# Minibinder variants against an archaeal VapC toxin

The target is a type II toxin-antitoxin system VapC family toxin from Archaea.

Target sequence: MSKRKIEGIIDASTFYPLLKKVGKSAASLLTRLAILDLTKYELGNVIWKEHMLGLIDDWKNCIENWSKIIEEMQTYSIKIQHLKYVENIAIERNLTFYDASYIYVSEANNLKLITLDEDMLNKCKNSISLDKFLIEHP

Starting binder: MSEADRRRARRRARRARLGIPVNEEADLLIAYALAYGISEDDADAGLRRYVATGDLDEFDAVIEENGDDEFFFL

Here is the predicted structure of the unmutated complex.
Amino acid sequence: MSKRKIEGIIDASTFYPLLKKVGKSAASLLTRLAILDLTKYELGNVIWKEHMLGLIDDWKNCIENWSKIIEEMQTYSIKIQHLKYVENIAIERNLTFYDASYIYVSEANNLKLITLDEDMLNKCKNSISLDKFLIEHP
Amino acid sequence: MSEADRRRARRRARRARLGIPVNEEADLLIAYALAYGISEDDADAGLRRYVATGDLDEFDAVIEENGDDEFFFL
């Protein structure tokens, strides 16, 4: 069987909206997307925040379901010796280190960066908005 | 071996015995179906339909027909 061809990286703030917007049909899209090892921590924080706002009642079930998906997604990490390249992006482009991590992996691997974040859209050559990405992948 | 690796291996062994694809795409598709509360049997059946037709919409249809939005986001 063929290996998945990864077309893009999705940031945590866009991953949740992707699933809510596409819903049950997102499985095929997710097979072509990757995340960072950072992303699971960010999603955990999203679920915590949504629970505190009263938007998620059963956070245990939510974490369990997200965990099933995340553990099967292609995941990139950044080696210690490459942190200087991430730092340079963050400083030179005036971004958080976390946003720069997504940009670094996107540009270093020539992958699209699917994001709702205006700063990343303006500051990453490979970035694409969620809506535009979905138009290209009906 | 992590817990995730053990679960994946168990699901793959199950699929291999049933003659269902054993690859990374199938792993993700099954995981996504389980996250919507779909049984392993229904997910495996959906994967069979996808393989038989070459049409991923057949698998999505299983999730549409049998999935529970509230289960995922509760």
């Amino acid at each position: 069987m063929s290996k998945r061809k990864i077309e893009g990286i999705i940031d945590a703030s866009t991953f949740y909206p992707l699933l809510k917007k596409v819903g049950k049909s997102a499985a095929s899209l997710l097979t072509r997307l990757a995340i960072l090892d950072l992303t699971k921590y960010e999603l955990g924080n999203v679920i915590w925040k949504e629970h505190m706002l009263g938007l998620i009642d059963d956070w245990k079930n939510c974490i369990e379901n997200w965990s099933k998906i995340i553990e099967e997604m292609q995941t990139y990490s950044i080696k210690i010796q490459h942190l200087k390249y991430v730092e340079n992006i963050a400083i030179e482009r005036n971004l958080t280190f976390y946003d720069a991590s997504y940009i670094y992996v996107s540009e270093a691997n020539n992958l699209k960066l699917i994001t709702l974040d205006e700063d990343m859209l303006n500051k990453c050559k490979n970035s694409i908005s969620l809506d535009k990405f979905l138009i290209e992948h009906p | 071996m992590s817990e995730a690796d053990r679960r994946r291996a168990r699901r793959r062994a199950r699929r291999a015995r049933l003659g269902i694809p054993v690859n990374e795409e199938a792993d993700l598709l099954i995981a996504y179906a389980l996250a919507y509360g779909i049984s392993e049997d229904d997910a495996d059946a959906g994967l069979r339909r996808y393989v038989a037709t070459g049409d991923l919409d057949e698998f999505d249809a299983v999730i549409e027909e049998n999935g529970d939005d509230e289960f995922f986001f509760l």

All structures described here, like all gains, losses and ties in binding, are computed estimates rather than measurements.

## 1. Mutant L28K, D69A, F73N

In terms of predicted binding, L28K, D69A and F73N make the binder inferior to the starting design, which remains the baseline. In that design, binder Leu28 on helix 2 rests against target Leu30, Thr31 and Glu72. In the binder's C-terminal loop, Phe73 meets target Tyr16 and Lys20, while Asp69 only grazes target Lys24. The mutant cannot be placed reliably on the target. Making two hydrophobic side chains polar is a plausible cause, but no single swap can be blamed.

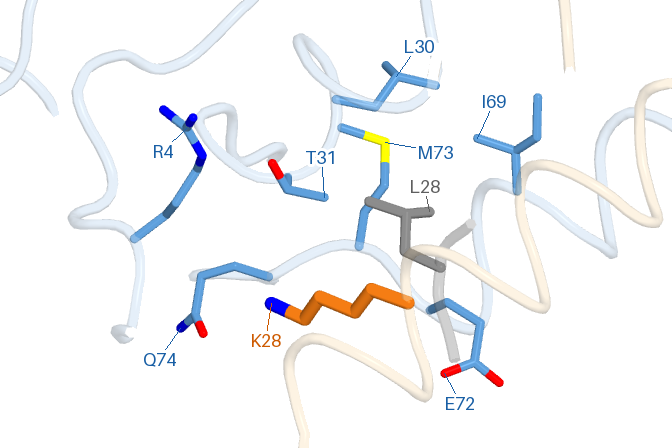
L28K, with the old side chain in gray, the new one in orange and target residues including Leu30, Thr31 and Glu72 in blue. These views use one predicted model apiece and draw its polar contacts as dashes; the text counts only contacts that most of the models share.

## 2. Mutant Y32F

All told, the Y32F variant is predicted to bind about as well as the baseline, and it is not kept. Binder Tyr32 on helix 2 lies among target Leu19, Lys24, Ala26, Ala27, Leu30 and Ile69, and hydrogen-bonds to the backbone of target Gly23. Phenylalanine keeps the packing and loses that bond, and the binder's tail loses contacts with target Lys20 and Asp58. The tie suggests that the ring matters more than its hydroxyl.

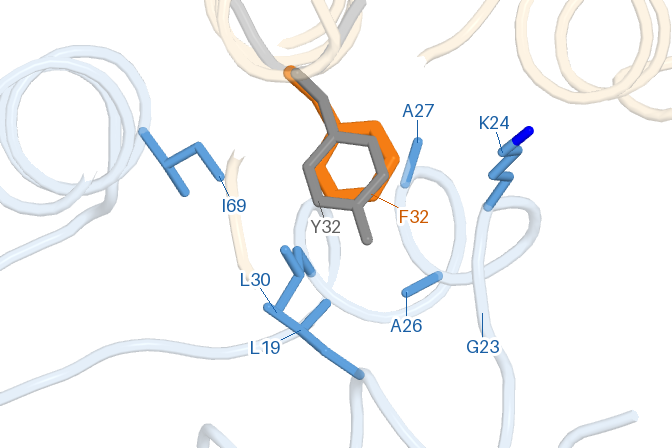
Y32F among target Leu19, Gly23, Ala27, Leu30 and Ile69.

## 3. Mutant L28S, A35G, F71W

L28S, A35G and F71W in the binder are expected to lower affinity, so the baseline stands. No trustworthy bound model emerges. Serine is probably too small and polar to replace binder Leu28 against target Leu30. Glycine may loosen helix 2 where binder Ala35 meets target Asn65 and Ile69, and tryptophan adds bulk where the backbone of binder Phe71 bonds to target Asn61 and Asn65. Any of these could contribute.

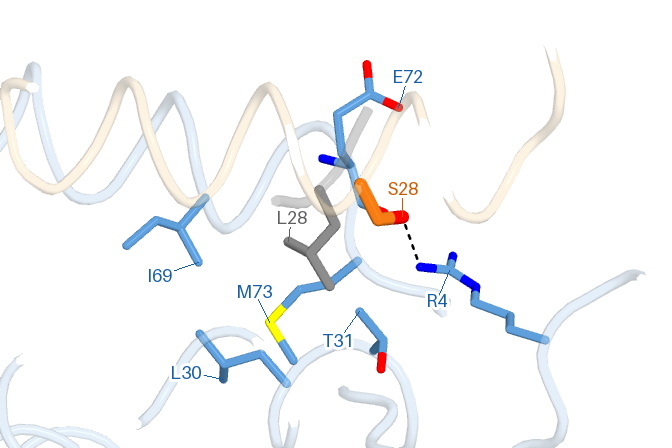
L28S beside target Leu30, Thr31, Ile69 and Glu72.

## 4. Mutant D60N, F72P

For target binding, D60N and F72P are predicted to make the binder far superior, and both swaps enter the baseline. Binder residue 60 on helix 4 touches target Ser25 before and after. Binder Phe72 lies against target Leu19, Asn65, Trp66 and Ile69, whereas Pro72 contacts only Asn65, partly through a backbone hydrogen bond.

The surrounding loop rearranges. Binder Phe71 gives up its bond to target Asn61 and now sits against target Tyr16, Leu19 and Lys20, and the backbone of binder Asp68 bonds to target Lys24. Proline restricts the backbone and may favor this arrangement, although this mutant does not separate the two swaps.

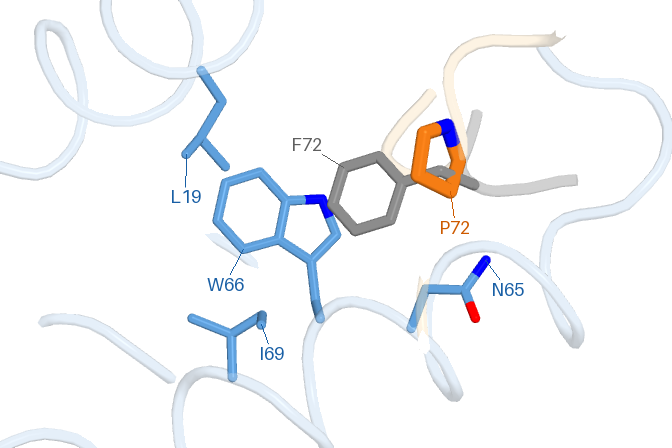
F72P with target Leu19, Asn65, Trp66 and Ile69.

## 5. Mutant A31Y, A35L, F71Y

Overall, the A31Y, A35L, F71Y variant is computed to bind far more weakly, and it is dropped. Binder Tyr31 adds a hydrogen bond to target Asn65, Leu35 reaches target Ile69, and Tyr71 trades contact with target Tyr16 for a bond to the backbone of target Lys20. On helix 1, however, binder Arg7 and Arg8 lose their bonds to target Glu71, and like charges come close together. Enlarging two alanines on helix 2 may disturb the way the binder sits.

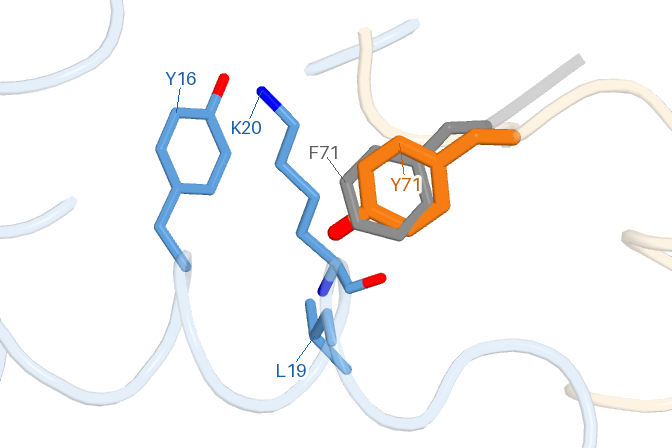
F71Y next to target Tyr16, Leu19 and Lys20.

## 6. Mutant E25L, L28F, D68L

E25L, L28F and D68L are expected to lower affinity sharply, leaving the baseline unchanged. In the baseline, binder Glu25 touches target Met1 and Thr31, Leu28 fits among target Leu30, Thr31, Glu72 and Met73, and the Asp68 backbone bonds to target Lys24. The mutant has no dependable bound structure to compare. Phenylalanine might crowd the leucine's site, or the loss of two acidic residues might be the cost.

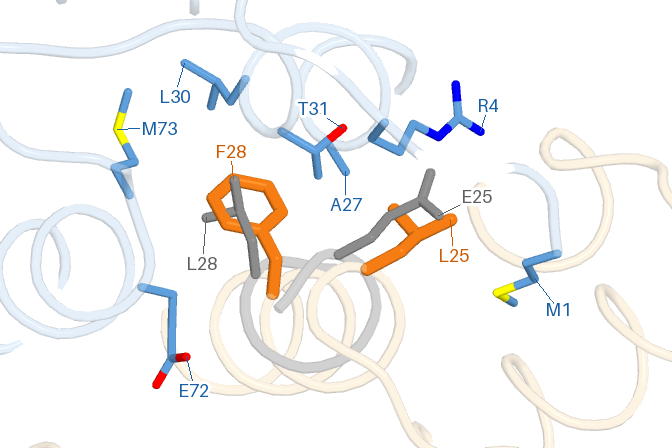
L28F and E25L near target Met1, Leu30, Thr31 and Glu72.

## 7. Mutant A31H, Y32D, G67E

In terms of modelled binding, A31H, Y32D and G67E make the binder far inferior to the baseline, and none is retained. The binder's position on the target becomes uncertain. Aspartate puts a charge in the largely nonpolar site of binder Tyr32, which is probably costly. The other swaps may also hurt, since they enlarge binder Ala31 beside target Lys68 and binder Gly67, whose backbone bonds to target Lys24.

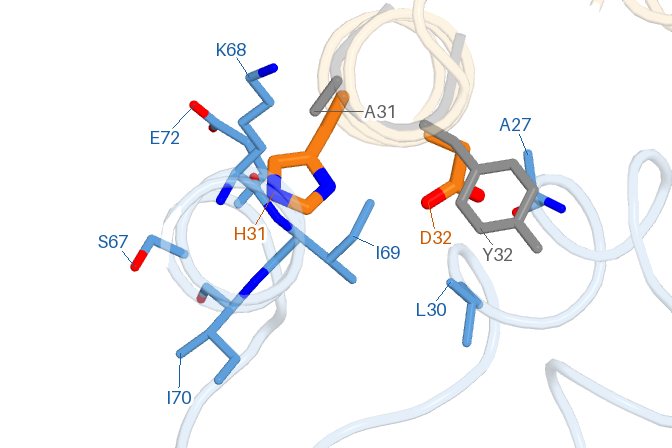
Y32D and A31H, laid onto the earlier design's pose, near target Ala27, Leu30, Lys68 and Ile69.

## 8. Mutant L74Q

All told, the L74Q variant is predicted to bind more strongly, and it becomes the baseline. Leu74, the binder's last residue, touches target Tyr16, Glu50, Ile56 and Cys62. Glutamine instead forms hydrogen bonds with target Tyr16 and Lys20. An amide appears to suit these polar partners well enough to outweigh the lost packing, which includes that of binder Leu47 and Tyr50 against target Met1.

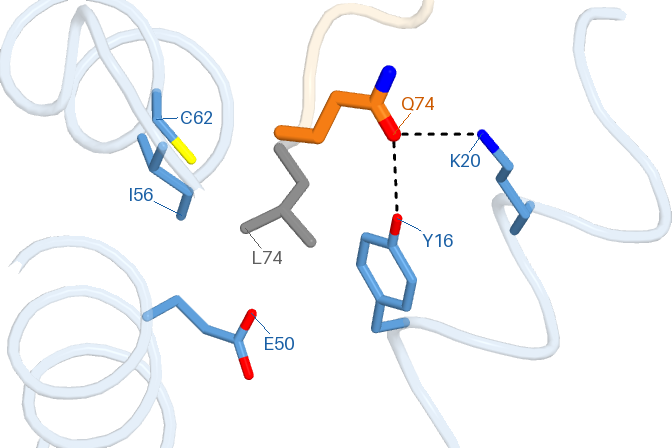
L74Q with target Tyr16, Lys20, Glu50, Ile56 and Cys62.

## 9. Mutant Y32F

Y32F in the updated binder is expected to leave affinity essentially intact, and the baseline keeps its tyrosine. Binder Phe32 loses the bond to target Gly23 and the contact with target Leu19, but stays against the rest of the site. Binder Leu47, Tyr50 and Val51 gain contact with target Met1. The hydroxyl again seems dispensable.

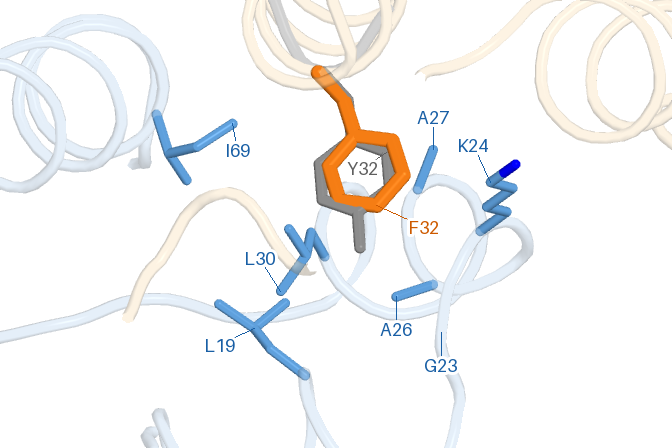
Y32F beside target Leu19, Gly23, Lys24, Leu30 and Ile69.

## 10. Mutant Y32F, I63V, F71P

As far as predicted binding goes, Y32F, I63V and F71P make the binder far inferior, so the baseline holds. Binder Phe32 keeps most of the tyrosine's packing, and Val63 on helix 4 touches target Lys24 as isoleucine does. Binder Pro71, however, only brushes target Lys20, where Phe71 covers target Tyr16, Leu19 and Lys20. Since Y32F alone is neutral, suspicion falls on the other two swaps.

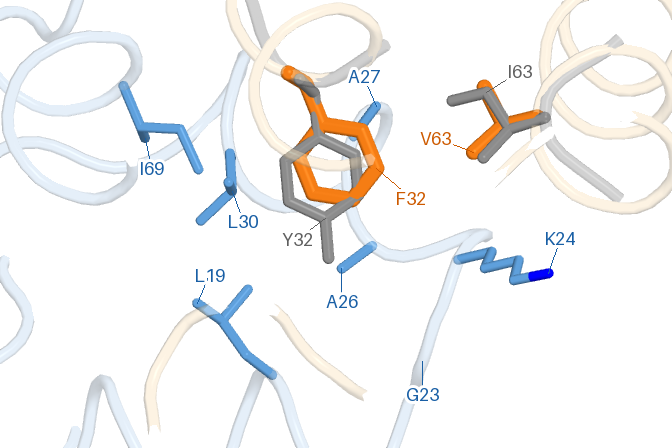
Y32F and I63V with target Lys24, Ala27, Leu30 and Ile69.

## 11. Mutant I63V, F71P

On balance, the I63V, F71P variant is modelled to bind far more weakly and is set aside. Binder Val63 still meets target Lys24, while Pro71 has no lasting contact with the target. Gains elsewhere, including a bond from the backbone of binder Glu64 to target Lys24, do not compensate. The large loss therefore does not require Y32F.

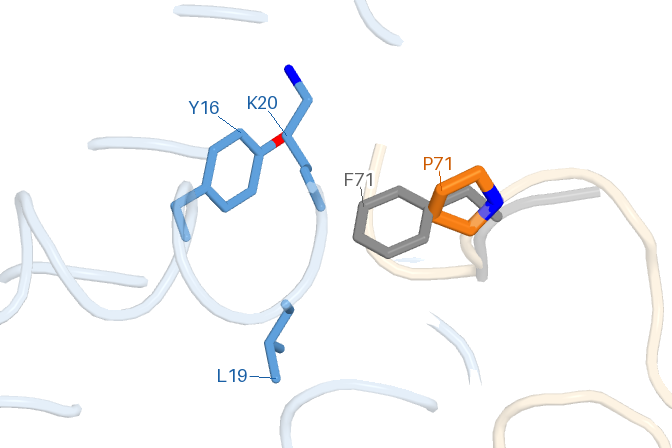
F71P near target Tyr16, Leu19 and Lys20.

## 12. Mutant P21M, Y32Q

P21M and Y32Q are expected to lower affinity greatly, and neither is carried forward. Binder loop residue 21 has no persistent target contact in either form. Binder Gln32 bonds to the backbone of target Lys24 and Ala27, but loses the ring's contacts with target Leu19, Leu30 and Ile69. Hydrogen bonds seem a poor substitute for hydrophobic packing here, though an effect of P21M on the binder's shape cannot be excluded.

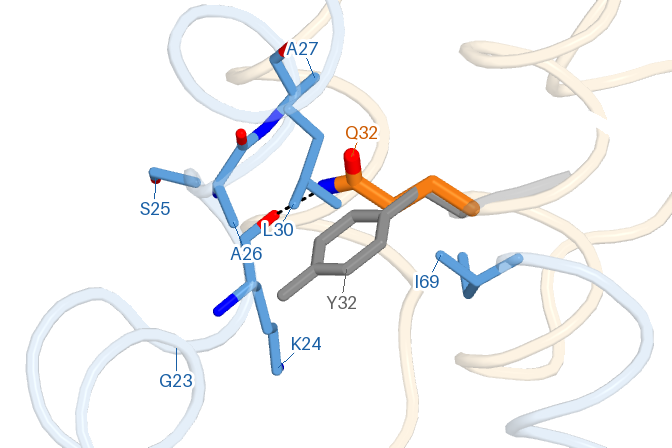
Y32Q among target Lys24, Ala26, Ala27, Leu30 and Ile69.

## 13. Mutant L56F

In terms of computed binding, L56F leaves the binder on par with the baseline, which stays as it is. Binder residue 56 on helix 4 touches target Ser28 as either leucine or phenylalanine. The larger side chain finds no new partner, which fits the tie.

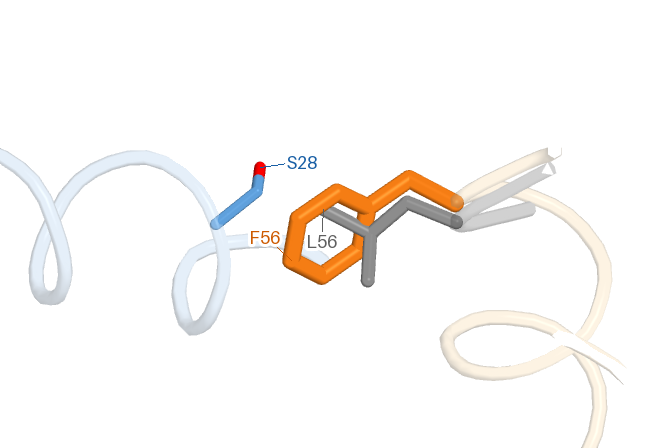
L56F beside target Ser28.

## 14. Mutant F71P

All told, the F71P variant is predicted to bind far more weakly, so Phe71 stays in the baseline. Proline loses the ring's hold on target Tyr16, Leu19 and Lys20. Nearby, binder Phe73 loses contact with target Asn65, and binder Gln74 loses its bond to target Tyr16. This swap alone is enough to account for the large losses of mutants 10 and 11, probably by removing the ring and disturbing the loop.

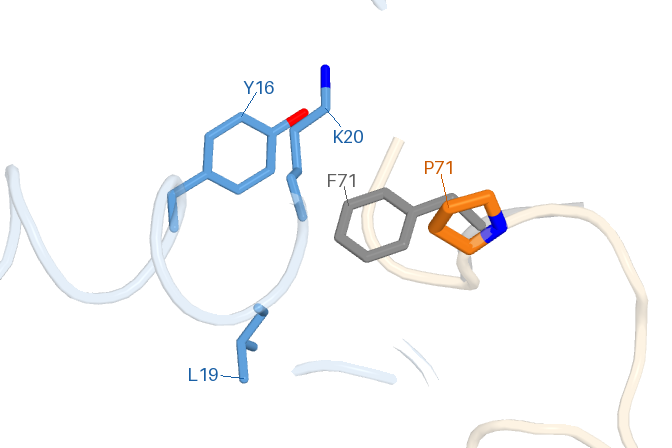
F71P with target Tyr16, Leu19 and Lys20.

## 15. Mutant Y32F, I38V, L56F

Y32F, I38V and L56F together are expected to raise affinity, and all three join the baseline. Binder Phe32 stays against target Lys24, Ala26, Ala27, Leu30 and Ile69, and binder Phe56 reaches target Ala27 as well as Ser28. Binder loop residue 38 makes no stable target contact before or after. Y32F and L56F are each neutral alone, so the gain may come from I38V or from the combination. The contacts do not settle which.

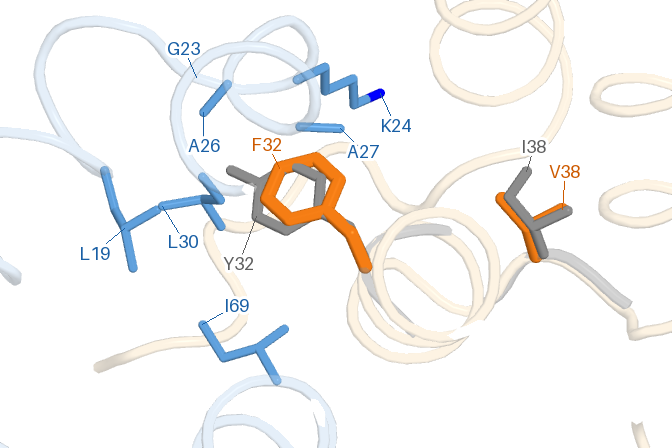
Y32F and I38V, with target Lys24, Ala27, Leu30 and Ile69.

## 16. Mutant G67Y

For target binding, G67Y is predicted to make the binder inferior to the baseline, and it is not adopted. Binder Gly67 only skims target Lys24, and tyrosine finds no steady partner. Target Ile69 loses contact with binder Leu28 and gains it with binder Ala35. These changes explain little, but the loop may depend on glycine's backbone freedom.

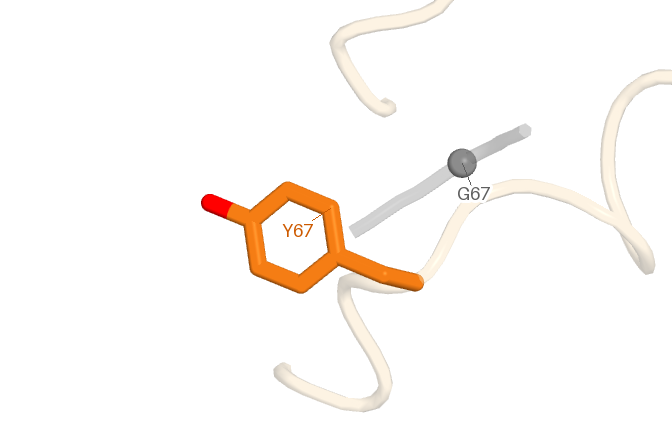
G67Y, with the old binder laid onto the new pose and no target residue close enough to be drawn.

## 17. Mutant N23T, P72F

Overall, the N23T, P72F variant is computed to bind far more weakly, and the baseline is retained. Binder Thr23 keeps only a faint version of the asparagine's contact with target Met1. Binder Phe72 returns to target Leu19, Asn65, Trp66 and Ile69, the site that binder Phe73 fills in the baseline. Target Lys24 loses its hydrogen bond to binder Asp68 and its salt bridge to binder Asp69. This mirrors mutant 4 and suggests that Pro72 organizes the loop, although both mutants carry a second swap.

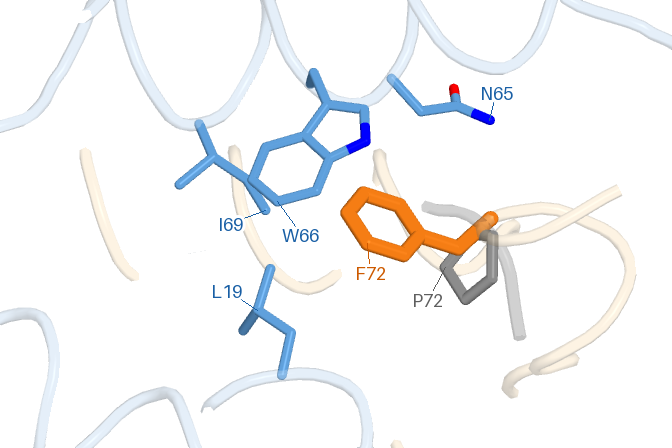
P72F among target Leu19, Asn65, Trp66 and Ile69.

## 18. Mutant R7Y, N23D

R7Y and N23D are expected to lower affinity and are not kept. Tyrosine removes the salt bridge between binder Arg7 and target Glu71. Binder Arg8 also loses its bond to the backbone of that glutamate, and binder Asp5 brings a like charge close to it. Binder Asp23 hardly reaches target Met1. Poorer charge pairing is a likely cause, though the swaps are not tested separately.

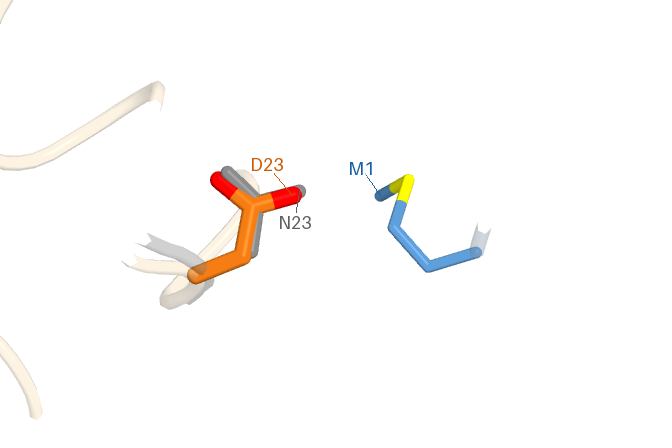
N23D beside target Met1.

## Final design and what the target favors

The best design is mutant 15, which carries Y32F, I38V, L56F, D60N, F72P and L74Q. Its interface is modelled with confidence, and it is predicted to bind far more strongly than the start.

Final binder: MSEADRRRARRRARRARLGIPVNEEADLLIAFALAYGVSEDDADAGLRRYVATGDFDEFNAVIEENGDDEFPFQ

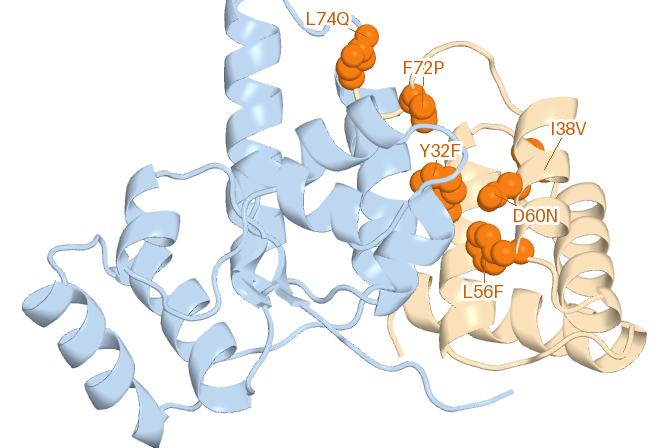
The final complex, with the target in pale blue, the binder in pale orange and the side chains that differ from the start as orange spheres.

On binder helix 2, the predictions favor leucine at 28 and an aromatic ring at 32, either phenylalanine or tyrosine, against target Leu30 and Ile69. Mutants that put a polar, nonaromatic residue at either position, or enlarge binder Leu28, Ala31 or Ala35, all fare worse, though each carries other swaps.

In the binder's C-terminal loop, they favor Phe71 against target Tyr16, Leu19 and Lys20, followed by Pro72, with Phe73 against target Trp66 and Ile69. Glutamine is preferred to leucine at binder position 74, where it bonds to target Tyr16 and Lys20. Proline at 71 and tyrosine at 67 are best avoided, since each alone lowers predicted affinity.

Around these hydrophobic contacts, the favored design pairs opposite charges: binder Arg7 and Arg8 with target Glu71 and Glu72, and binder Asp69 with target Lys24.